Scientist: The target is a cation transporter from Hyphomicrobiales, possibly just one domain of it: MPYANNADLPDAVRHNLLEHAQDIYREAFNHAFAAHVGDPRQEEGAHRIAWAAVKRSYMKLGGQWVGKADTRRAFRDTARQLRSR

The starting binder is this antibody Fv: VH: QVQLQESGPGLVKPSETLSLTCTVSGGSISRNYWSWIRQPPGKGLEWIGYIDNRRRTNYNPSLKSRVTISVDTAKNQFSLNLNSVTAADTAVYYCARGGIIFDPDRGLYRIMDVWGQGTPVTVSS VL: DIVMTQSPLSLPVTPGEPASMSCRSSQSLQLFDDNNDLDWYLQKPGQSPQLLIYLASKRYSGVSDRFSGSGSGTNFTLKISRVEAEDVGVYYCMQTLQSSYTFGPGTKVDIK

Predicted structure:
């Protein structure tokens, strides 16, 4: 697990995101990273997936509603697409 | 203001290990990514690898079997070891900070925003 | 590995005039979004490389607005709107999409 705690996240993430957004980033990153061992795009892809997950949830907090099931499913679909490539 | 300075022997014998150290001042080594890059005489730049703030490493596949990058937090330094060198490893070696930029539209990405001045290394008997 | 190529390899320039150089990658530098993981560096004679452009088109802090980057996918361009003597050096593009980061061979810019 690359980031066990939010304190382990890169400073740019910690300084620009509230704690809840950091939780989303960390969980999405770790999940995507674990799904793509051996892929030369593993690290960069995991950061892109993590940010996508945060933007979806942040838009919900900023007035754009997206259900938890929809958010979770979108994350799984994105990770599946990255793995199948 | 972060500054980086490479140090190490300028001459290494074939088959031995090249060991370089990069000293970071004006910032903490425990943050950011830290990279090594080299440039053979009269040639272009070649990325060697990086180490991140959690000591995870990524190496150029052509060098991976011979390279180790490590961090010494107490000395605020990171290091390069390259085993079994040959004349092909003669180059100027640079260390660089992998700065992290956060873009609201594109997210987090790494750049090499601060470089050391470079240290020439010759592999010769 | 992603192979990066640049053209021209040598670019003689006249101060005050525009200059342009290109960079190509063997694979798209986009992942599943429209980001292009390409950076441009300048190495002036006797100096370390310095970052000019990141994410194909964004100027790094302190870089003159005479420099602009463009392109997407596999084809990228760096432009200098008005060349100055201090722009002499070798310009490298670099991909950061894959962890085996690779540089192009460089475009050497010299005054005619």

Where do they meet?

Colleague: On a mostly helical surface. H: and L: mark the binder's heavy and light chains, each numbered sequentially, and unprefixed residues are the target's. CDR-H3 lies against Pro10, Ala12, Asn16, His47 and Trp51. The light chain meets Pro40, Arg41, Arg48 and Ile49, while heavy-chain arginines pair with Asp11 and Glu43. All structures and binding effects here are computed rather than measured, and may be mistaken.

Scientist: L:Phe32 rests against Arg48 and Ile49. Does L:F32W make the binder less effective?

Colleague: No, it is predicted to be about equally effective. Tryptophan also reaches Gly45, but the larger ring seems to add little. The starting design remains the running best.

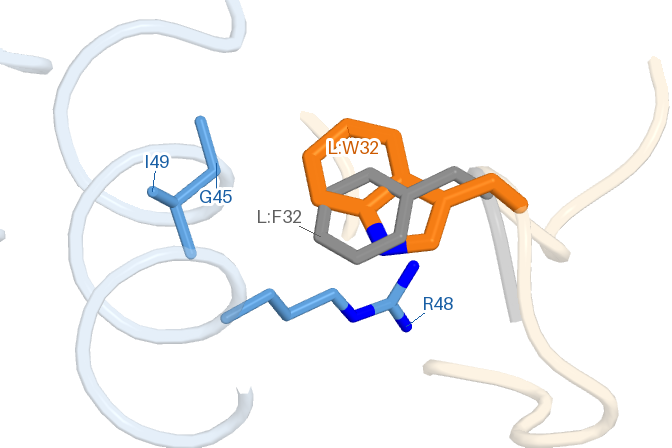
L:F32W beside Gly45, Arg48 and Ile49, with the old side chain gray, the new one orange and target residues blue. Only one of the repeated predictions is pictured each time, with dashes for its possible hydrogen bonds; only those that persist from model to model count as bonds in the text.

Scientist: H:Arg106 only grazes Arg48 and Trp51. What is the expected outcome of H:R106Y?

Colleague: Probably improved binding, and this mutant becomes the running best. Tyrosine packs against Arg48. The likely benefit is replacing a positive charge near another with a ring that can lie along the arginine.

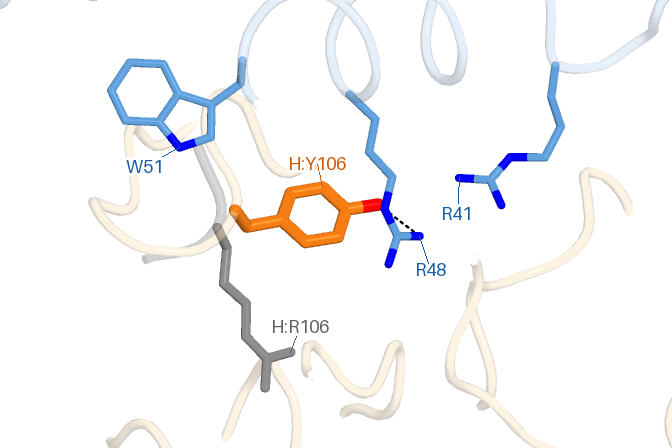
H:R106Y with Arg41, Arg48 and Trp51.

Scientist: H:Asp103 brushes Trp51, and L:Leu97 makes a backbone hydrogen bond to Arg41. Is H:D103E with L:L97E a gain-of-affinity pair?

Colleague: No, predicted affinity falls, so neither is kept. H:Glu103 still only brushes Trp51, while L:Glu97 adds a salt bridge to Arg41. However, L:Leu31 leaves Arg48 and H:Asp105 loses its backbone hydrogen bond to Lys55, which may outweigh the bridge.

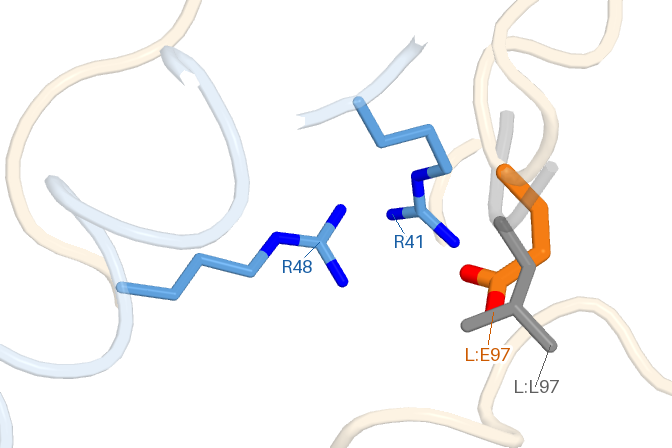
L:L97E with Arg41 and Arg48.

Scientist: H:Tyr106 lies on Arg48, L:Asn35 grazes it, and L:Leu97 bonds to Arg41. Gain, loss or no change from H:Y106L, L:N35A and L:L97D?

Colleague: A large predicted loss. H:Leu106 and L:Asp97 make only glancing contact, L:Ala35 makes nothing lasting, and L:Leu31 again leaves Arg48. A looser hold on both arginines is the likely cause, though the substitutions can't be separated.

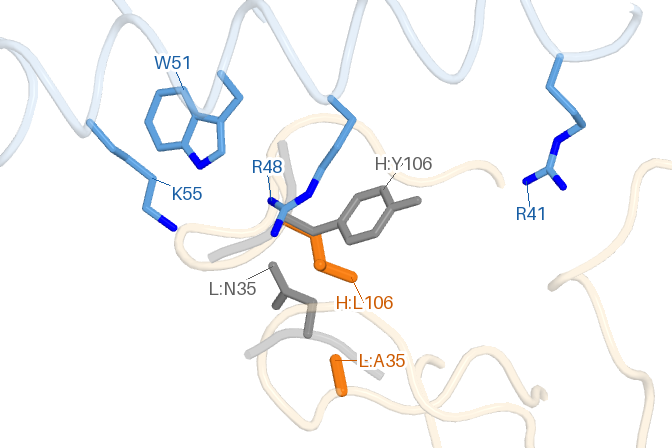
H:Y106L and L:N35A with Arg41, Arg48, Trp51 and Lys55.

Scientist: Say we engineer in L:N35D alone, where the asparagine skims Arg48. Gain, loss or no real change?

Colleague: A large predicted loss, with no reliable bound arrangement, so contacts can't explain it. The loop already holds several aspartates, and another might unsettle it.

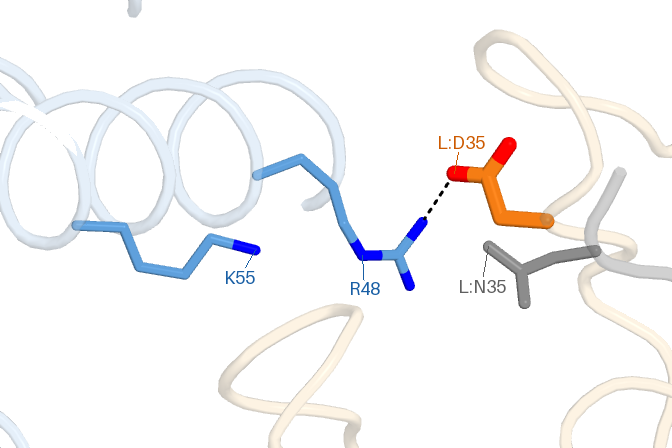
L:N35D with Arg48 and Lys55.

Scientist: H:Asn58 hydrogen-bonds to the Pro40 backbone, H:Phe102 contacts Ala12, Asn16 and Trp51, and H:Tyr106 covers Arg48. Should H:N58V, H:F102W and H:Y106Q together be considered a gain-of-binding mutant?

Colleague: No, it is modelled to lose binding. Tryptophan adds Val13 and Leu17, and glutamine stays on Arg48, but valine loses Pro40 and the binder shifts. The extra packing apparently fails to repay the other changes.

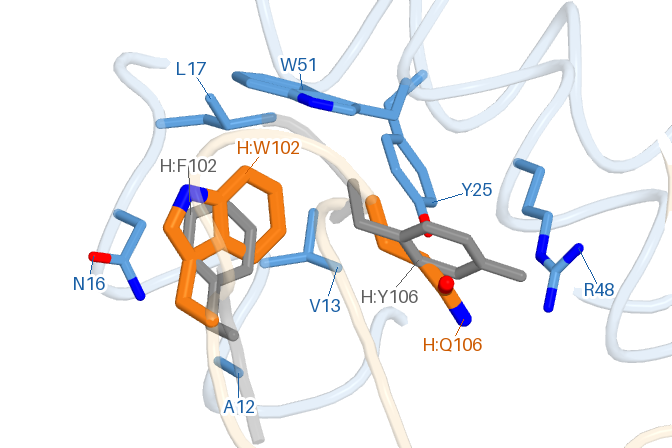
H:F102W and H:Y106Q with Ala12, Val13, Asn16, Leu17, Tyr25, Arg48 and Trp51.

Scientist: H:Arg110 now forms a salt bridge with Glu44, L:Leu31 sits on Arg48, and L:Gln98 brushes Arg41. Do H:R110L, L:L31F and L:Q98N render the binder less effective?

Colleague: Yes, far less by prediction, and no convincing complex emerges. Leucine cannot replace that salt bridge, which is one plausible cause, but either light-chain substitution could contribute.

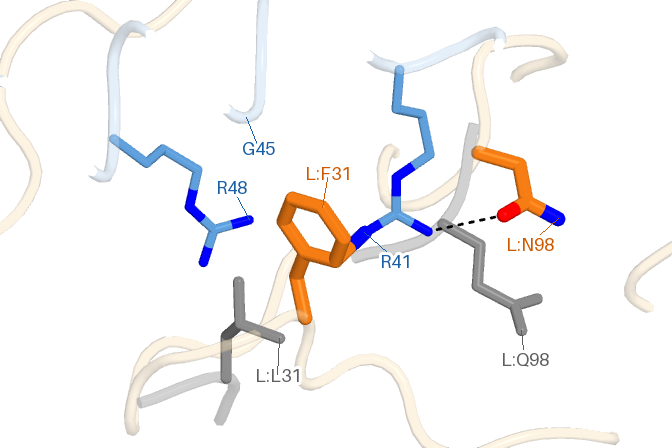
L:L31F and L:Q98N with Arg41, Gly45 and Arg48.

Scientist: H:Tyr33 lightly touches Glu43 and Glu44, and H:Leu108 nestles against Pro10, Val13 and His47. What should we expect from H:Y33F with H:L108H?

Colleague: Probably diminished binding. H:Phe33 has no lasting contact, and H:His108 keeps Pro10 and His47 but loses Val13. Histidine may be too polar for that patch, or the missing tyrosine hydroxyl may matter.

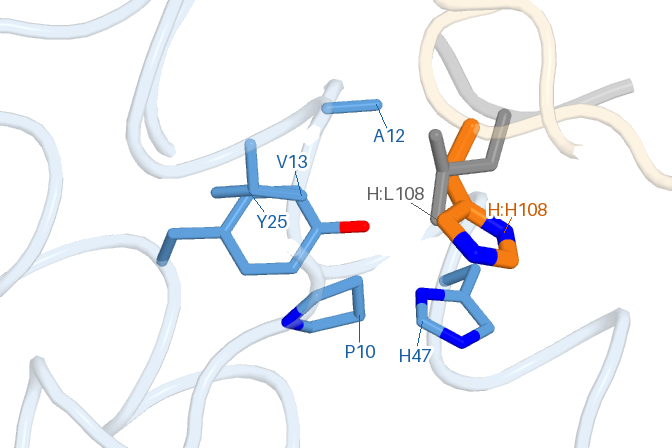
H:L108H with Pro10, Ala12, Val13, Tyr25 and His47.

Scientist: H:Ile100 has no persistent contact in the running best, H:Phe102 meets Ala12, Asn16 and Trp51, and H:Asp103 grazes Trp51. Are H:I100Y, H:F102L and H:D103E a gain-of-affinity set?

Colleague: Yes, predicted affinity improves, and all three enter the running best. H:Tyr100 reaches Pro10, H:Leu102 retains Asn16 and Trp51, and H:Glu103 remains peripheral. The binder shifts, and H:Arg31 hydrogen-bonds to the backbones of Ala7 and Leu9. That seating may fit better, but no single substitution can take the credit.

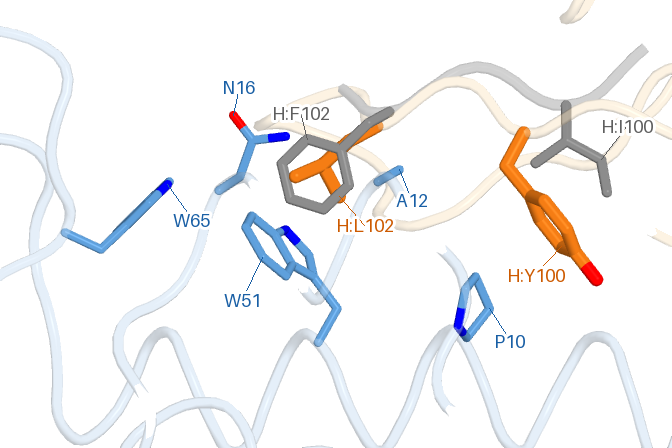
H:F102L and H:I100Y with Pro10, Ala12, Asn16, Trp51 and Trp65.

Scientist: H:Arg56 contacts Pro2 and Phe33 and pairs with Glu43. H:Asp105 has no stable partner, and H:Gly107 skims Trp51. Gain, loss or no change from H:R56V, H:D105S and H:G107L?

Colleague: A large computed loss. H:Leu107 gains Arg48 and H:Ser105 brushes Lys55, but H:Val56 only grazes Met1 and Phe33. The Glu43 bridge goes, as do the H:Arg54 bridge to Asp8 and the H:Pro104 backbone bond to Trp51. Those polar losses probably dominate.

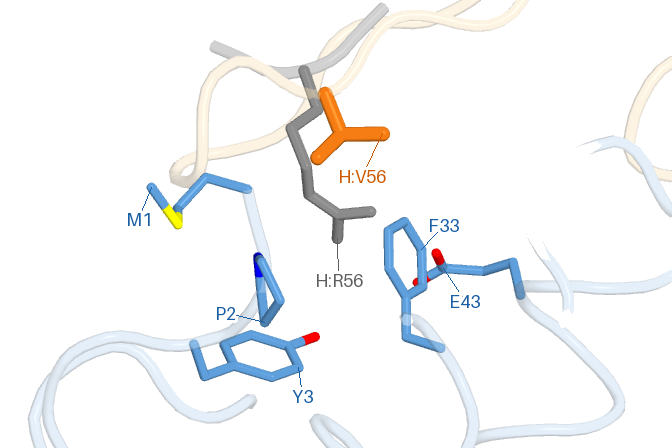
H:R56V with Met1, Pro2, Tyr3, Phe33 and Glu43.

Scientist: H:Leu108 touches Pro10, Val13 and His47, while L:Phe32 touches Gly45, Arg48 and Ile49. Say we introduce H:L108F and L:F32Y. Gain, loss or no real change?

Colleague: A predicted gain, and both join the running best. H:Phe108 settles among Ala12, Val13, Asn16, Leu17, Tyr25 and Trp51. L:Tyr32 keeps the same partners, and L:Leu31 gains a backbone hydrogen bond to Arg48. Filling that largely hydrophobic pocket looks like the main benefit, though this mutant doesn't isolate it.

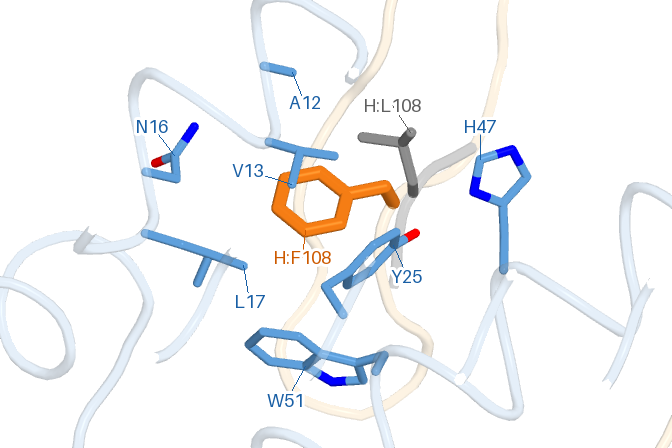
H:L108F with Ala12, Val13, Asn16, Leu17, Tyr25, His47 and Trp51.

Scientist: L:Asp33 forms a salt bridge with Arg48, and L:Leu97 now leans on Arg41. Should L:D33E with L:L97E count as gaining binding?

Colleague: No, it is expected to lose binding. L:Glu97 bridges to Arg41, but L:Glu33 loses Arg48, L:Tyr32 leaves Gly45 and Ile49, and the L:Leu31 backbone bond disappears. CDR-L1 seems less well seated.

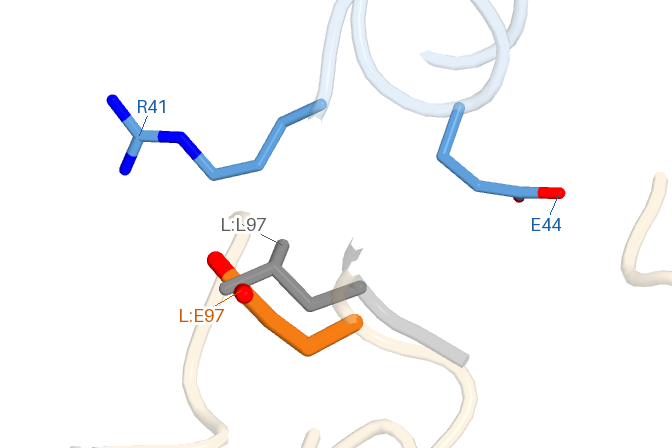
L:L97E with Arg41 and Glu44.

Scientist: H:Phe108 occupies the pocket by Val13 and Trp51, and L:Asn35 grazes Arg48. Do H:F108L and L:N35D make the binder less effective?

Colleague: Yes, much less in the prediction. Leucine returns to Pro10, Val13 and His47, while L:Asp35 forms a salt bridge with Arg48. Vacating the pocket probably hurts, but L:N35D was also harmful alone, so the reversion can't take all the blame.

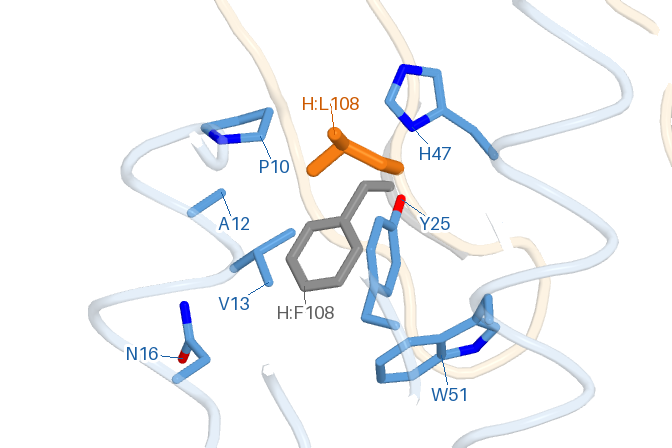
H:F108L with Pro10, Ala12, Val13, Asn16, Tyr25, His47 and Trp51.

Scientist: L:Tyr32 covers Gly45, Arg48 and Ile49, L:Asp33 pairs with Arg48, and L:Leu97 meets Arg41. What is the expected outcome of L:Y32F, L:D33E and L:L97E?

Colleague: Probably weaker binding. L:Phe32 holds only Arg48, L:Glu33 loses its partner, and L:Glu97 bridges to Arg41. The two glutamates fared similarly with tyrosine present, so this says little about its hydroxyl.

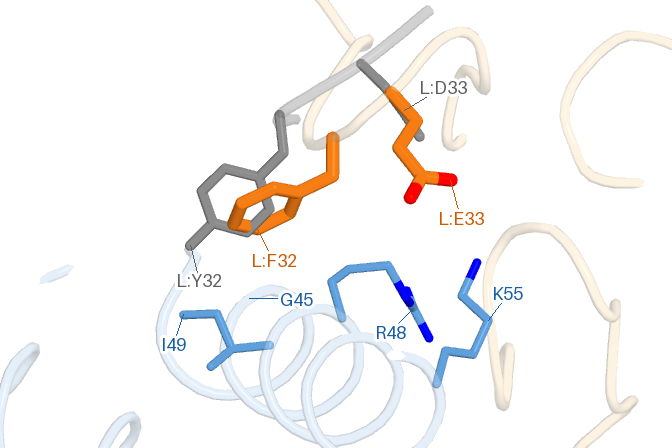
L:Y32F and L:D33E with Gly45, Arg48, Ile49 and Lys55.

Scientist: With L:Leu97 packed against Arg41, is L:L97E alone a gain-of-affinity substitution?

Colleague: No, it sharply reduces predicted affinity. Glutamate keeps the packing and adds a salt bridge, yet the L:Leu31 backbone bond to Arg48 goes, and H:Arg54 stops packing against Asp8. Every mutant with an acid here loses a contact between L:Leu31 and Arg48, suggesting that the charge disturbs CDR-L1. Why the loss is milder alongside L:D33E is unclear.

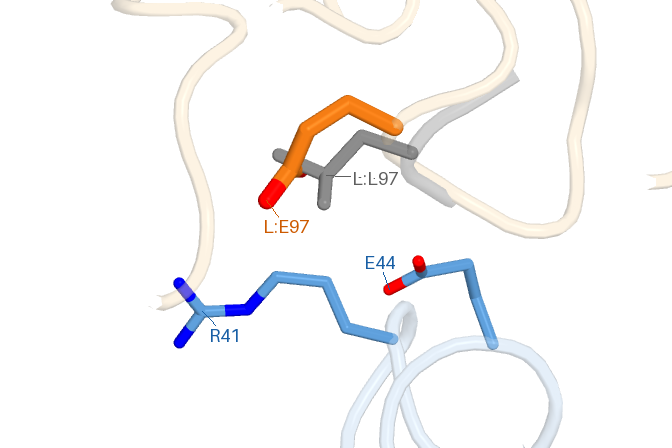
L:L97E with Arg41 and Glu44.

Scientist: H:Asn32 brushes Asp11, and L:Leu97 rests on Arg41. Gain, loss or no change from H:N32D with L:L97E?

Colleague: A large predicted loss. H:Asp32 puts a negative charge near Asp11, and L:Glu97 again bridges to Arg41 as the L:Leu31 bond vanishes. Repulsion may contribute, but L:L97E alone could account for the result.

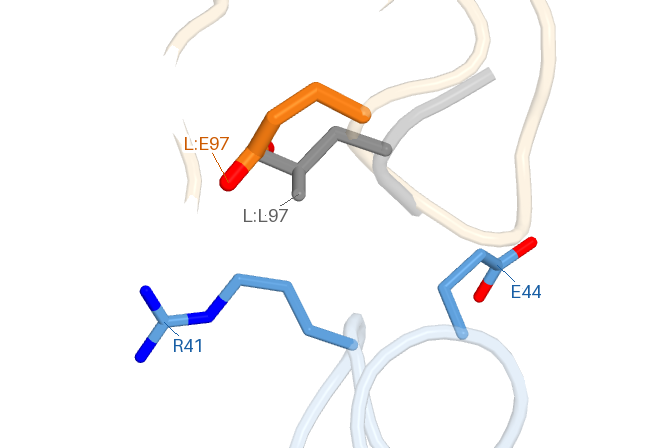
L:L97E with Arg41 and Glu44.

Scientist: H:Pro104 makes a backbone hydrogen bond to Trp51, H:Arg110 contacts Glu43 and pairs with Glu44, and L:Leu97 meets Arg41. Say we make H:P104F, H:R110S and L:L97W. Gain, loss or no real change?

Colleague: A large predicted loss, with no dependable placement on the target. Both mutants lacking H:Arg110 end this way, hinting that its charge matters, although removing proline or adding bulky rings could also be responsible.

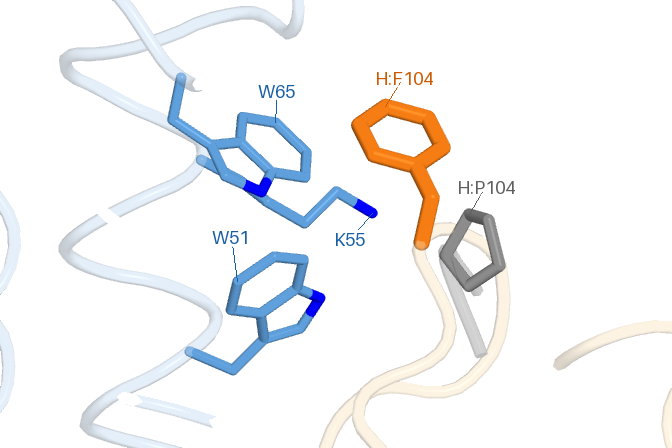
H:P104F with Trp51, Lys55 and Trp65.

Scientist: Which design is best overall?

Colleague: The one carrying H:I100Y, H:F102L, H:D103E, H:R106Y, H:L108F and L:F32Y. It is predicted to bind far better than the start, with a confidently modelled interface. Its sequence is: VH: QVQLQESGPGLVKPSETLSLTCTVSGGSISRNYWSWIRQPPGKGLEWIGYIDNRRRTNYNPSLKSRVTISVDTAKNQFSLNLNSVTAADTAVYYCARGGYILEPDYGFYRIMDVWGQGTPVTVSS VL: DIVMTQSPLSLPVTPGEPASMSCRSSQSLQLYDDNNDLDWYLQKPGQSPQLLIYLASKRYSGVSDRFSGSGSGTNFTLKISRVEAEDVGVYYCMQTLQSSYTFGPGTKVDIK

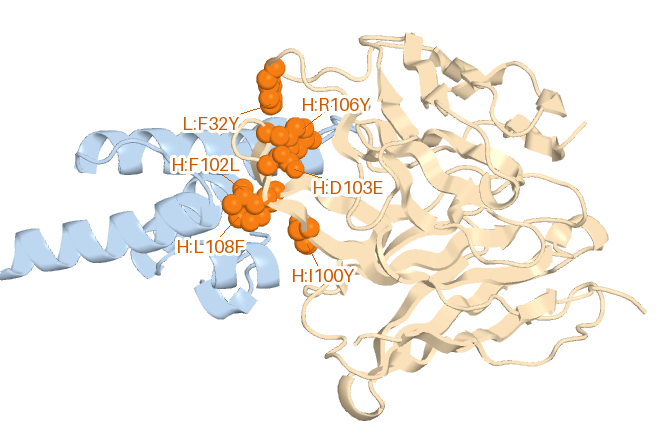
The whole final complex, with the target pale blue, the binder pale orange and side chains that differ from the start as orange spheres.

Scientist: So what does this target want from a binder?

Colleague: The predictions favor aromatic packing from CDR-H3: H:Phe108 in the pocket around Val13, Leu17, Tyr25 and Trp51, H:Tyr100 over Pro10, and H:Tyr106 against Arg48. Only the last was improved in isolation. Leucine suffices at H:102, beside Asn16 and Trp51.

Around that core, they favor keeping H:Arg31, H:Arg54, H:Arg56 and H:Arg110, which face Asp11, Asp8, Glu43 and Glu44 respectively. On the light chain, they favor L:Leu31, an aromatic at L:32 and the short acid L:Asp33 around Arg48, with L:Leu97 against Arg41.

They disfavor acids at L:35 and L:97, even when these form salt bridges with the target's arginines. On this surface, a new charge pair is worth judging by the packing and backbone hydrogen bonds it displaces.